Student: The target is a bacterial RelE/ParE family toxin from a type II toxin-antitoxin system. Its binding site is a strand near the N-terminus, together with the neighboring helices and sheet.

The target sequence is: MSEDSNYQIVFSPQARKAFQKLPKKVQQRLDAKIILLAENPRPPGVVALQGYLGLLRLRVGNYRVIYQVEDDRLLVIVIKVAHRRDVYRRKN

The starting minibinder is: ENPFEKELRRLAKENGITRFFFMIFPFNGKEYIRFYFRFGGDTYFAYMPLKKPKKLSPREILELVLDIIRRAIYSEFFYRRLEEQ

Modelled complex:
Amino acid sequence: MSEDSNYQIVFSPQARKAFQKLPKKVQQRLDAKIILLAENPRPPGVVALQGYLGLLRLRVGNYRVIYQVEDDRLLVIVIKVAHRRDVYRRKN
Amino acid sequence: ENPFEKELRRLAKENGITRFFFMIFPFNGKEYIRFYFRFGGDTYFAYMPLKKPKKLSPREILELVLDIIRRAIYSEFFYRRLEEQ
């Protein structure tokens, strides 16, 4: 049974920067999936990120969205957006 | 510049918010607002659903951004990094 929830979604500066560098069609696909987290922050297929307590991973094609949910604040924080091969890429 | 934009820019500047943009858009039967703004030397991007259909005043839009700043940007998890794993 799902609850009707209204979460805010905020990108960290690093995630925002990475998101804006993606091709526009990829941004549109990611937007369509990320915005649904405002209604259900744990949709089917989301997994806990191994080795990182409290982080979740959403798959969108070849891309990954790493995020944290703070239910007491109705908040989703997008921490990283990357192609699957770049998820653990060191910062520049 | 129209009076709405002038008032919003004034209110944002008074609160340390610059380069402020927003867009209200429909998605999946609901209205959402997305924000792009600079605060504290960084640029932020955010979405939220609008709970009721109405035109928002400059002050109401500013209050939504201030809520983002208080609840999200000062969260202890906001700058958590993944790159060392």
């Amino acid at each position: 049974m799902s609850e009707d929830s209204n979460y805010q979604i905020v990108f960290s500066p690093q995630a925002r920067k990475a998101f804006q560098k993606l091709p526009k069609k990829v941004q549109q696909r990611l937007d369509a999936k990320i915005i649904l987290l405002a209604e259900n922050p744990r949709p089917p297929g989301v997994v806990a990120l191994q080795g990182y307590l409290g982080l979740l991973r959403l798959r969108v094609g070849n891309y990954r969205v790493i995020y944290q949910v703070e239910d007491d604040r109705l908040l989703v924080i997008v921490i990283k957006v990357a192609h699957r091969r770049d998820v653990y890429r060191r910062k520049n | 510049e129209n009076p709405f934009e002038k008032e919003l820019r004034r209110l944002a500047k008074e609160n340390g918010i610059t380069r402020f943009f927003f867009m209200i858009f429909p998605f999946n039967g609901k209205e959402y607002i997305r924000f792009y703004f600079r605060f504290g030397g960084d640029t932020y991007f955010a979405y939220m659903p609008l709970k009721k259909p109405k035109k928002l005043s400059p002050r109401e839009i500013l209050e939504l951004v201030l809520d983002i700043i208080r609840r999200a940007i000062y969260s202890e998890f906001f700058y958590r990094r993944l790159e060392e794993q």

How do they fit together?

Tutor: All structures and changes in binding here come from computation, not measurement. The binder's third strand pairs with the target's, joining the backbones of Phe45 and Tyr47 to target Phe11 and Ile9. Its first two strands meet the target helix bearing Asp31, Ile35 and Glu39, while its second helix covers target Gln8, Val10 and Leu75. Each candidate carries mutations to the best binder so far, the incumbent.

Student: What does Phe25Leu/Lys30Glu/Phe78His do?

Tutor: It is predicted to weaken binding greatly, and no reliable pose emerges. In the incumbent, Phe25 rests on target Ile35, Lys30 pairs with target Glu39, and Phe78 covers target Val10 through Pro13. Charge repulsion and poorer hydrophobic packing could both contribute.

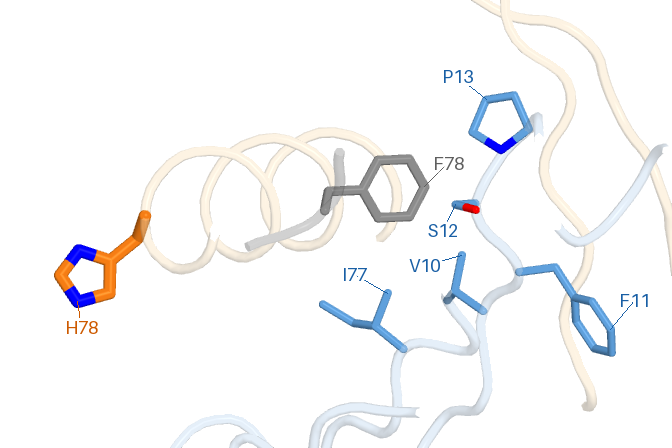
Phe78His, overlaid on the incumbent's pose near target Val10, Pro13 and Ile77, with the old side chain gray, the new orange and target residues blue. Each close-up shows one of several predicted models, with close polar atoms joined by dashes; the text counts only contacts that most of the models share.

Student: How about Arg34Glu/Pro49Trp/Phe77Lys?

Tutor: That candidate is far inferior by the score, and its placement is uncertain. Arg34 forms a salt bridge with target Asp31, which glutamate would probably repel. Pro49 against target Asn6 and Phe77 against target Gln68 and Glu70 also change, so the cause is not isolated.

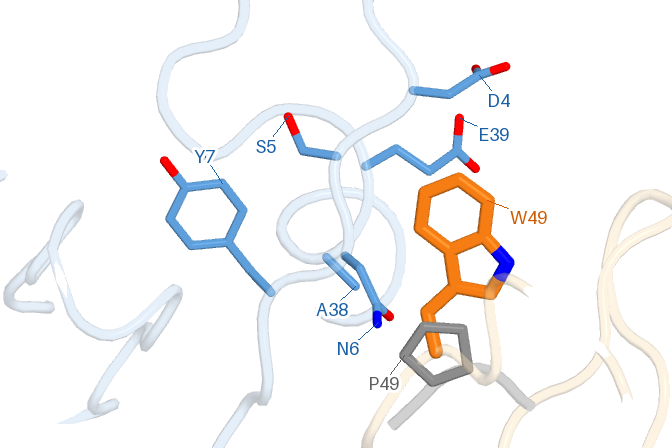
Pro49Trp beside target Asn6, Ala38 and Glu39.

Student: And Tyr32Ser/Thr43Lys/Tyr47Ile?

Tutor: It is predicted to bind far more weakly, without a dependable pose. The incumbent's Tyr32 and Tyr47 hydrogen-bond to target Glu39 and Asp31, respectively, and Thr43 lies against target Arg16. Removing both rings while placing lysine near arginine may be too much together.

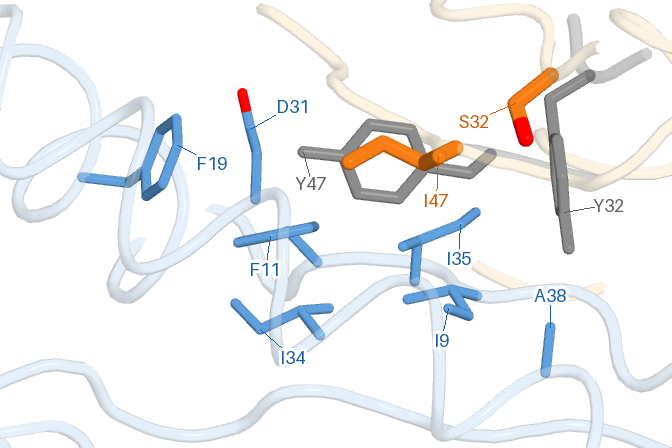
Tyr47Ile and Tyr32Ser near target Ile9, Asp31 and Ile35.

Student: What happens with Lys30Tyr/Glu83Asp/Glu84Tyr?

Tutor: Predicted binding weakens. Tyr30 still touches target Glu39 but cannot form lysine's salt bridge, a plausible cost. At the end of the binder's helix, Asp83 and Tyr84 only graze the target.

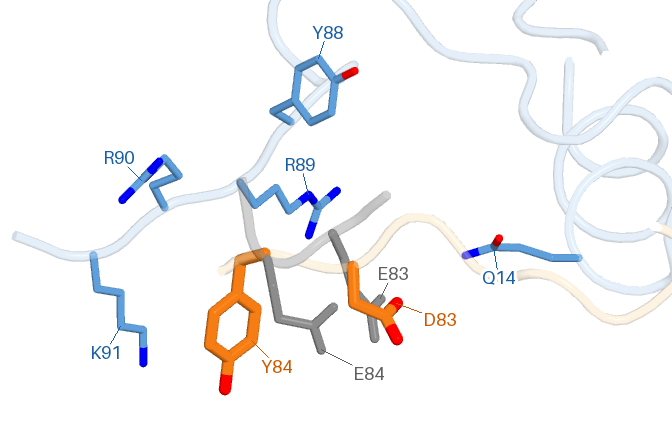
Glu84Tyr and Glu83Asp with target Gln14 and Arg90.

Student: Where does Arg71Trp/Arg80Val/Leu82Gln land?

Tutor: It is inferior by the score. Trp71 contacts target Arg73 but gives up arginine's packing against target Gln8. Gln82 reaches target Tyr52, and Val80 stays off the interface. The bulky ring may suit this spot less than a flexible, positive side chain.

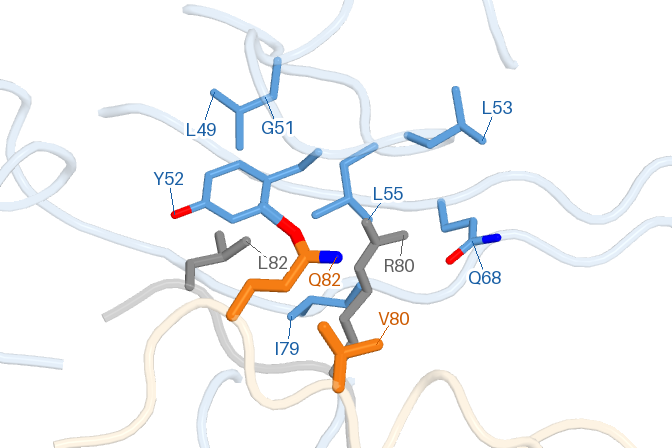
Leu82Gln and Arg80Val with target Tyr52 and Ile79.

Student: What about Tyr32Trp/Arg71Lys/Arg80Lys?

Tutor: Predicted binding is essentially unchanged, so the incumbent stays. Trp32 still covers target Ile35, exchanging a hydrogen bond to target Glu39 for contact with target Ala38. Lys71 hydrogen-bonds to target Gln8 and the backbone of target Arg73, suggesting it can stand in for arginine.

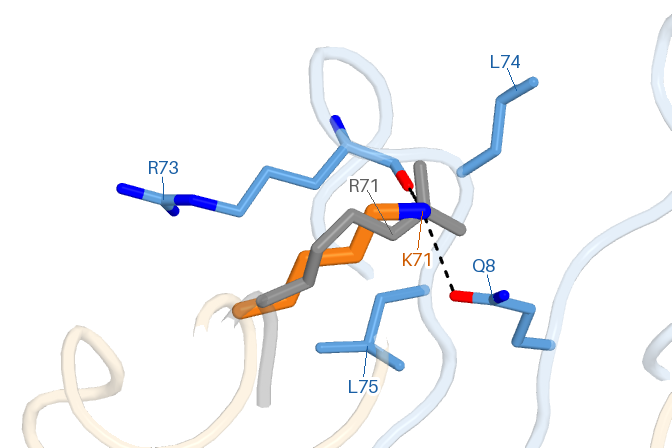
Arg71Lys beside target Gln8 and Arg73.

Student: How does Phe45Trp/Tyr47Phe/Arg71Gln fare?

Tutor: By the score, it is far inferior. Trp45 extends to target Gln20, Phe47 lacks the hydroxyl that bonds to target Asp31, and Gln71 leaves target Gln8 and Arg73 for Leu75. The strands stay paired, but the binder shifts, perhaps through added bulk or lost polar anchors.

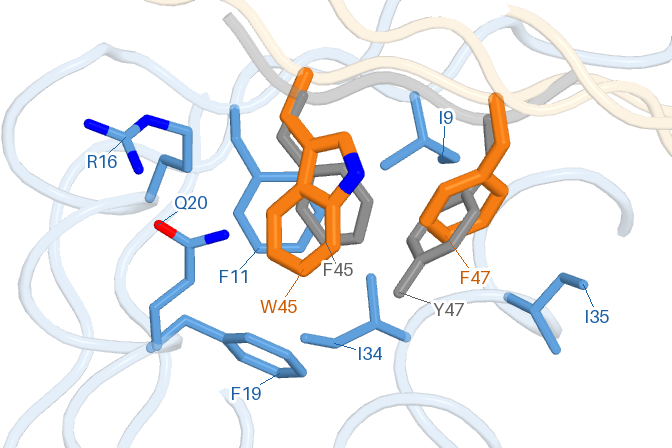
Tyr47Phe and Phe45Trp among target Phe11, Gln20 and Ile35.

Student: And Thr43Ser/Tyr47Gln/Leu82Arg?

Tutor: These mutations are predicted to weaken binding sharply, leaving no trustworthy pose. They remove Thr43's methyl near target Arg16 and Tyr47's ring against target Ile9 and Phe11, while Leu82 is peripheral. Thinner packing along the pairing strand is a possible cause.

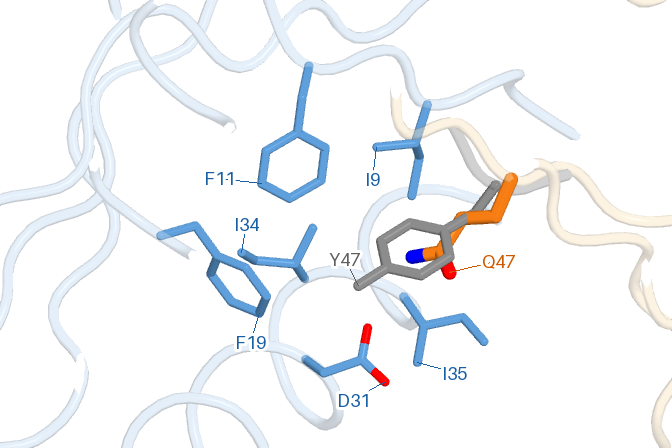
Tyr47Gln near target Ile9, Phe11 and Asp31.

Student: What comes of Lys30Gln/Asp67Ser/Tyr79Trp?

Tutor: This candidate is predicted to bind more weakly. Ser67 preserves the hydrogen bond to target Gln8, and position 79 has no lasting contact either way. Gln30 loses the salt bridge to target Glu39, again suggesting that the positive charge matters.

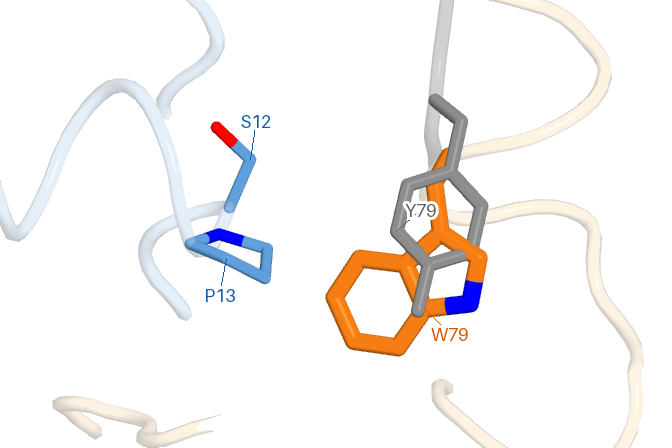
Tyr79Trp with target Ser12 and Pro13.

Student: How about Tyr32Asp/Tyr36Leu/Glu83Leu?

Tutor: It scores as inferior. Asp32 still meets target Ile35 but loses the hydrogen bond to target Glu39, and may repel that acid. Binder Phe25, Phe27 and Lys30 also lose packing along the same target helix. Leu36 only brushes the target, and Leu83 makes no regular contact.

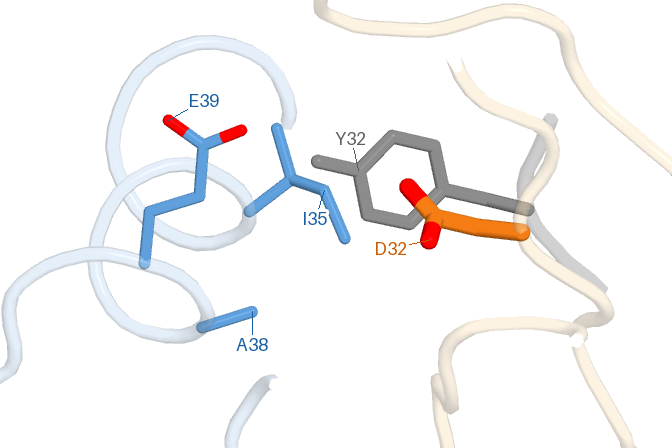
Tyr32Asp beside target Ile35, Ala38 and Glu39.

Student: What does Tyr36Ser/Ala72Gly/Arg80Lys give?

Tutor: Much weaker predicted binding, with no convincing pose. Ala72 sits against target Val10 and Leu75; glycine removes its methyl and tends to destabilize helices. Tyr36 makes little target contact, though losing its ring might unsettle the binder's own sheet.

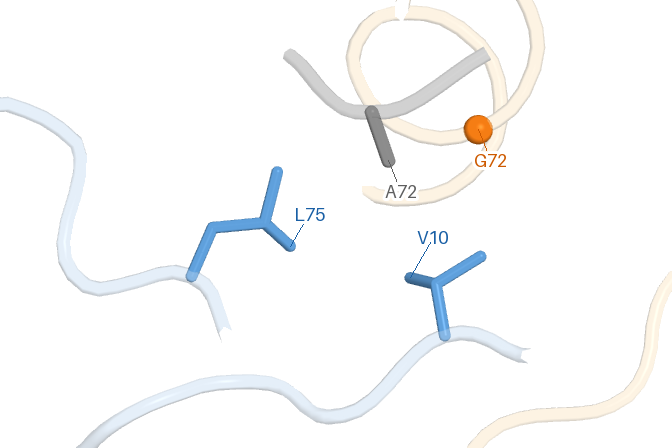
Ala72Gly beside target Val10 and Leu75.

Student: And Lys51Leu/Arg71Tyr/Gln85Trp?

Tutor: It is far inferior by the score. Tyr71 leaves target Gln8 and lies against target Glu70, Arg73 and Leu75, while Trp85 reaches target Arg64 and Leu51 stays marginal. The binder moves, and its Phe78 loses target Val10. The new contacts apparently cannot compensate.

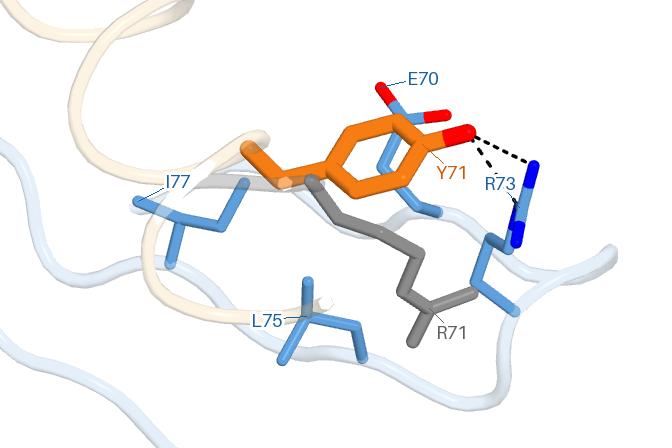
Arg71Tyr near target Glu70, Arg73 and Leu75, with the old binder overlaid on the new pose.

Student: What happens with Phe45Val/Ala46Glu/Leu82Asn?

Tutor: Binding is predicted to weaken greatly, and the binder cannot be placed reliably. Valine may be too short to replace Phe45 among target Phe11, Arg16 and Phe19. Glu46 would also put a charge where alanine meets the hydrophobic target Val10.

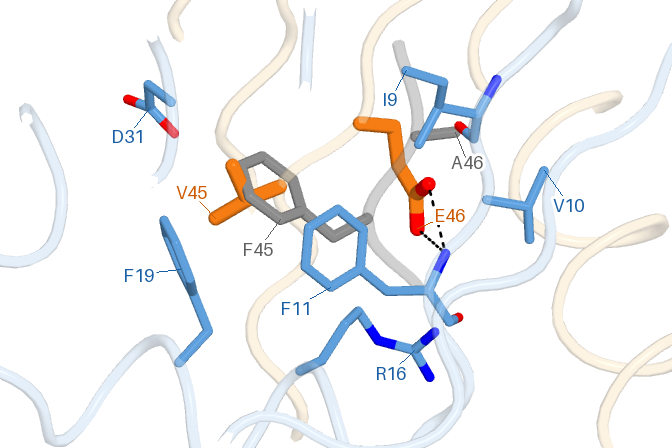
Phe45Val and Ala46Glu near target Val10, Phe11 and Phe19.

Student: How does Thr43Glu/Tyr47Met/Ser75Asn compare?

Tutor: It is predicted to bind more weakly. Glu43 adds a salt bridge to target Arg16, and Asn75 adds packing against target Ile77, but Met47 loses target Phe11 and Asp31 while gaining Ile35. These mixed changes do not clearly explain the result.

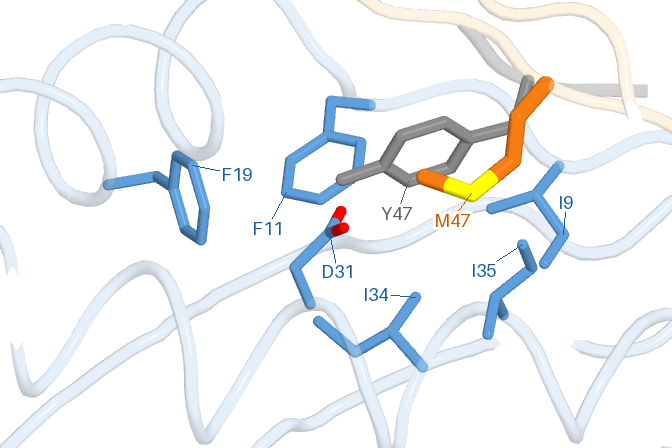
Tyr47Met among target Ile9, Asp31 and Ile35.

Student: What about Phe27Met/Phe45Leu/Glu76Tyr?

Tutor: It is predicted to bind more tightly and becomes the incumbent. Leu45 keeps the strand pairing and phenylalanine's contacts with target Phe11, Arg16 and Phe19, so a ring seems unnecessary. Met27 holds target Ala32 and Ile35 but releases Leu36. Tyr76 reaches target Ile77, where glutamate has no stable contact. That added packing may help, though no single mutation can take the credit.

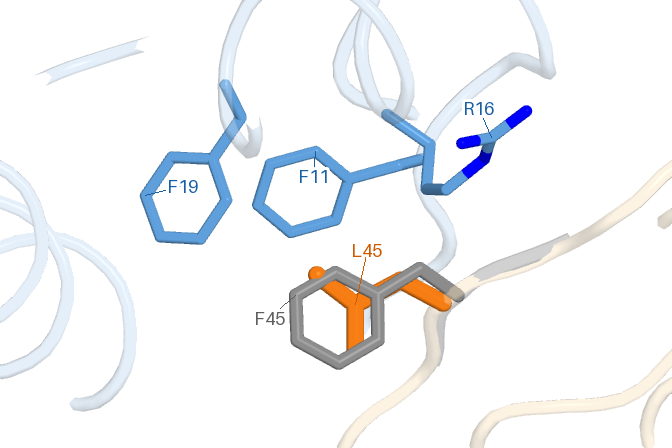
Phe45Leu among target Phe11, Arg16 and Phe19.

Student: From that incumbent, what does Tyr47Gln/Pro49Ser/Asp67Met do?

Tutor: It is predicted to weaken binding. Gln47 keeps the hydrogen bond to target Asp31 but loses target Phe11, and Ser49 adds bonds to target Asn6 and Glu39. Met67 merely touches target Gln8, where aspartate hydrogen-bonds. Those losses, or losing proline's rigidity, may outweigh the gains.

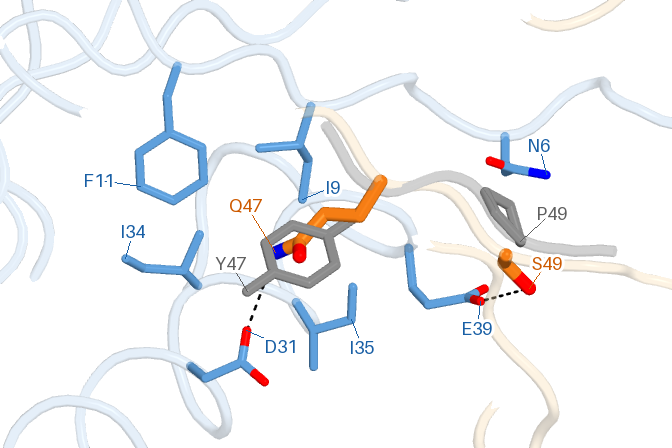
Tyr47Gln and Pro49Ser near target Asn6, Asp31 and Glu39.

Student: And Ser75Ala/Tyr79Asp/Glu83Asp?

Tutor: It is about level by the score and is not kept. Ala75 drops a hydrogen bond to target Arg73, Asp83 drops a salt bridge to target Arg90, and position 79 remains unengaged. These outlying polar contacts appear to contribute little.

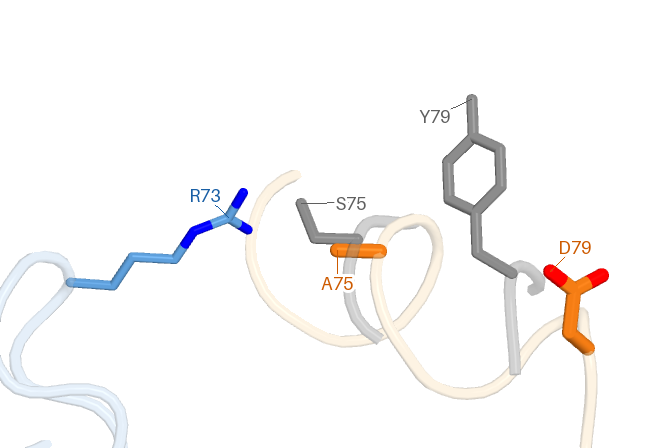
Ser75Ala and Tyr79Asp with target Arg73.

Student: How does Tyr47Ile/Arg71Lys/Leu82Arg fare?

Tutor: It is superior by the score, and all three mutations carry forward. Ile47 retains the backbone bond to target Ile9 and packing against target Ile35, but sheds tyrosine's other contacts. Lys71 bonds to target Arg73 while releasing Gln8, and Arg82 has no consistent partner. Binder Ile68 now meets target Val10, yet the contacts do not readily explain the gain. Each of these mutations also appears in an earlier, discarded candidate, so context seems to matter.

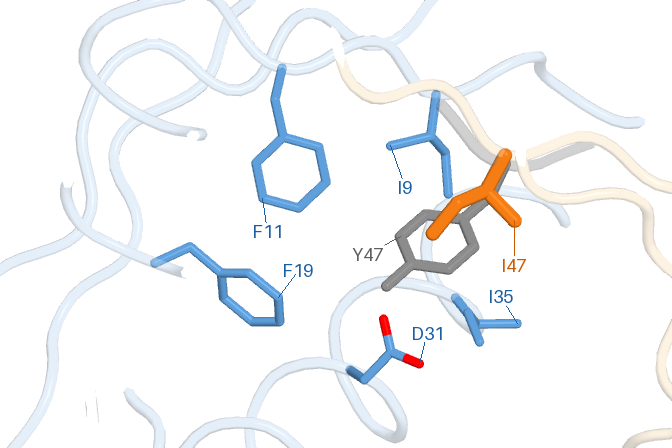
Tyr47Ile among target Ile9, Phe11 and Ile35.

Student: What comes of Asn28His/Ile47Gln/Glu83Asp?

Tutor: Predicted binding is much the same, so the incumbent stands. His28 bonds to the backbone of target Ala32 and leans on target Leu36, Gln47 restores a hydrogen bond to target Asp31, and Asp83 stays free. The cost of stripping water from polar groups may offset the new bonds.

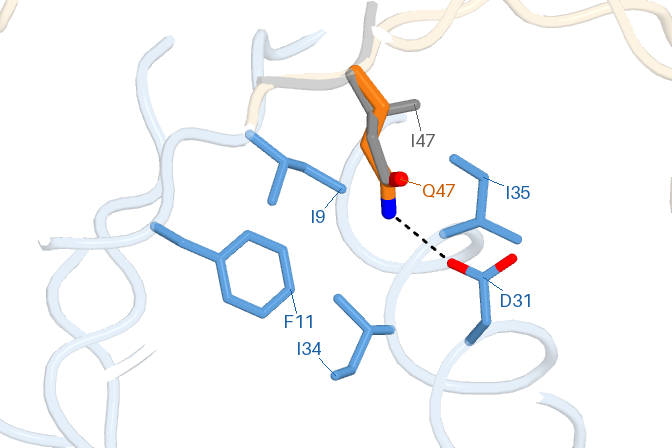
Ile47Gln near target Ile9, Asp31 and Ile35.

Student: Which design is best overall?

Tutor: The one carrying Phe27Met/Phe45Leu/Tyr47Ile/Arg71Lys/Glu76Tyr/Leu82Arg. It is predicted to bind far more tightly than the starting design, with a confidently modelled interface.

Its sequence is: ENPFEKELRRLAKENGITRFFFMIFPMNGKEYIRFYFRFGGDTYLAIMPLKKPKKLSPREILELVLDIIRKAIYSYFFYRRREEQ

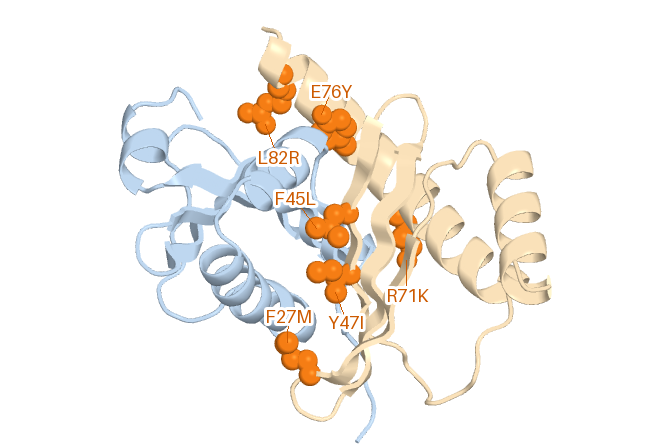
The whole final complex, with the target pale blue, the binder pale orange and side chains that differ from the start as orange spheres.

Student: So what does this target want from a binder?

Tutor: The predictions favor a strand paired to target Ile9 and Phe11 through binder positions 47 and 45. Leucine suits 45, against target Phe11, Arg16 and Phe19. Isoleucine at 47 meets target Ile35, though glutamine can serve in some combinations. Along the target helix, they favor hydrophobic residues at 25 and 27 and an aromatic at 32, with Lys30 and Arg34 facing target Glu39 and Asp31.

Small, nonpolar Ala46 and Ala72 join Ile68 over target Val10. Asp67 bonds to target Gln8, lysine or arginine at 71 engages target Arg73, and Tyr76 ends up against target Ser12 and Pro13.

The predictions disfavor acids at 30, 32, 34 or 46, neutral residues at 30, aromatics at 71, valine or tryptophan at 45, and glycine at 72. Since every candidate combines mutations, each preference is an inference, and extra contacts alone do not ensure tighter predicted binding.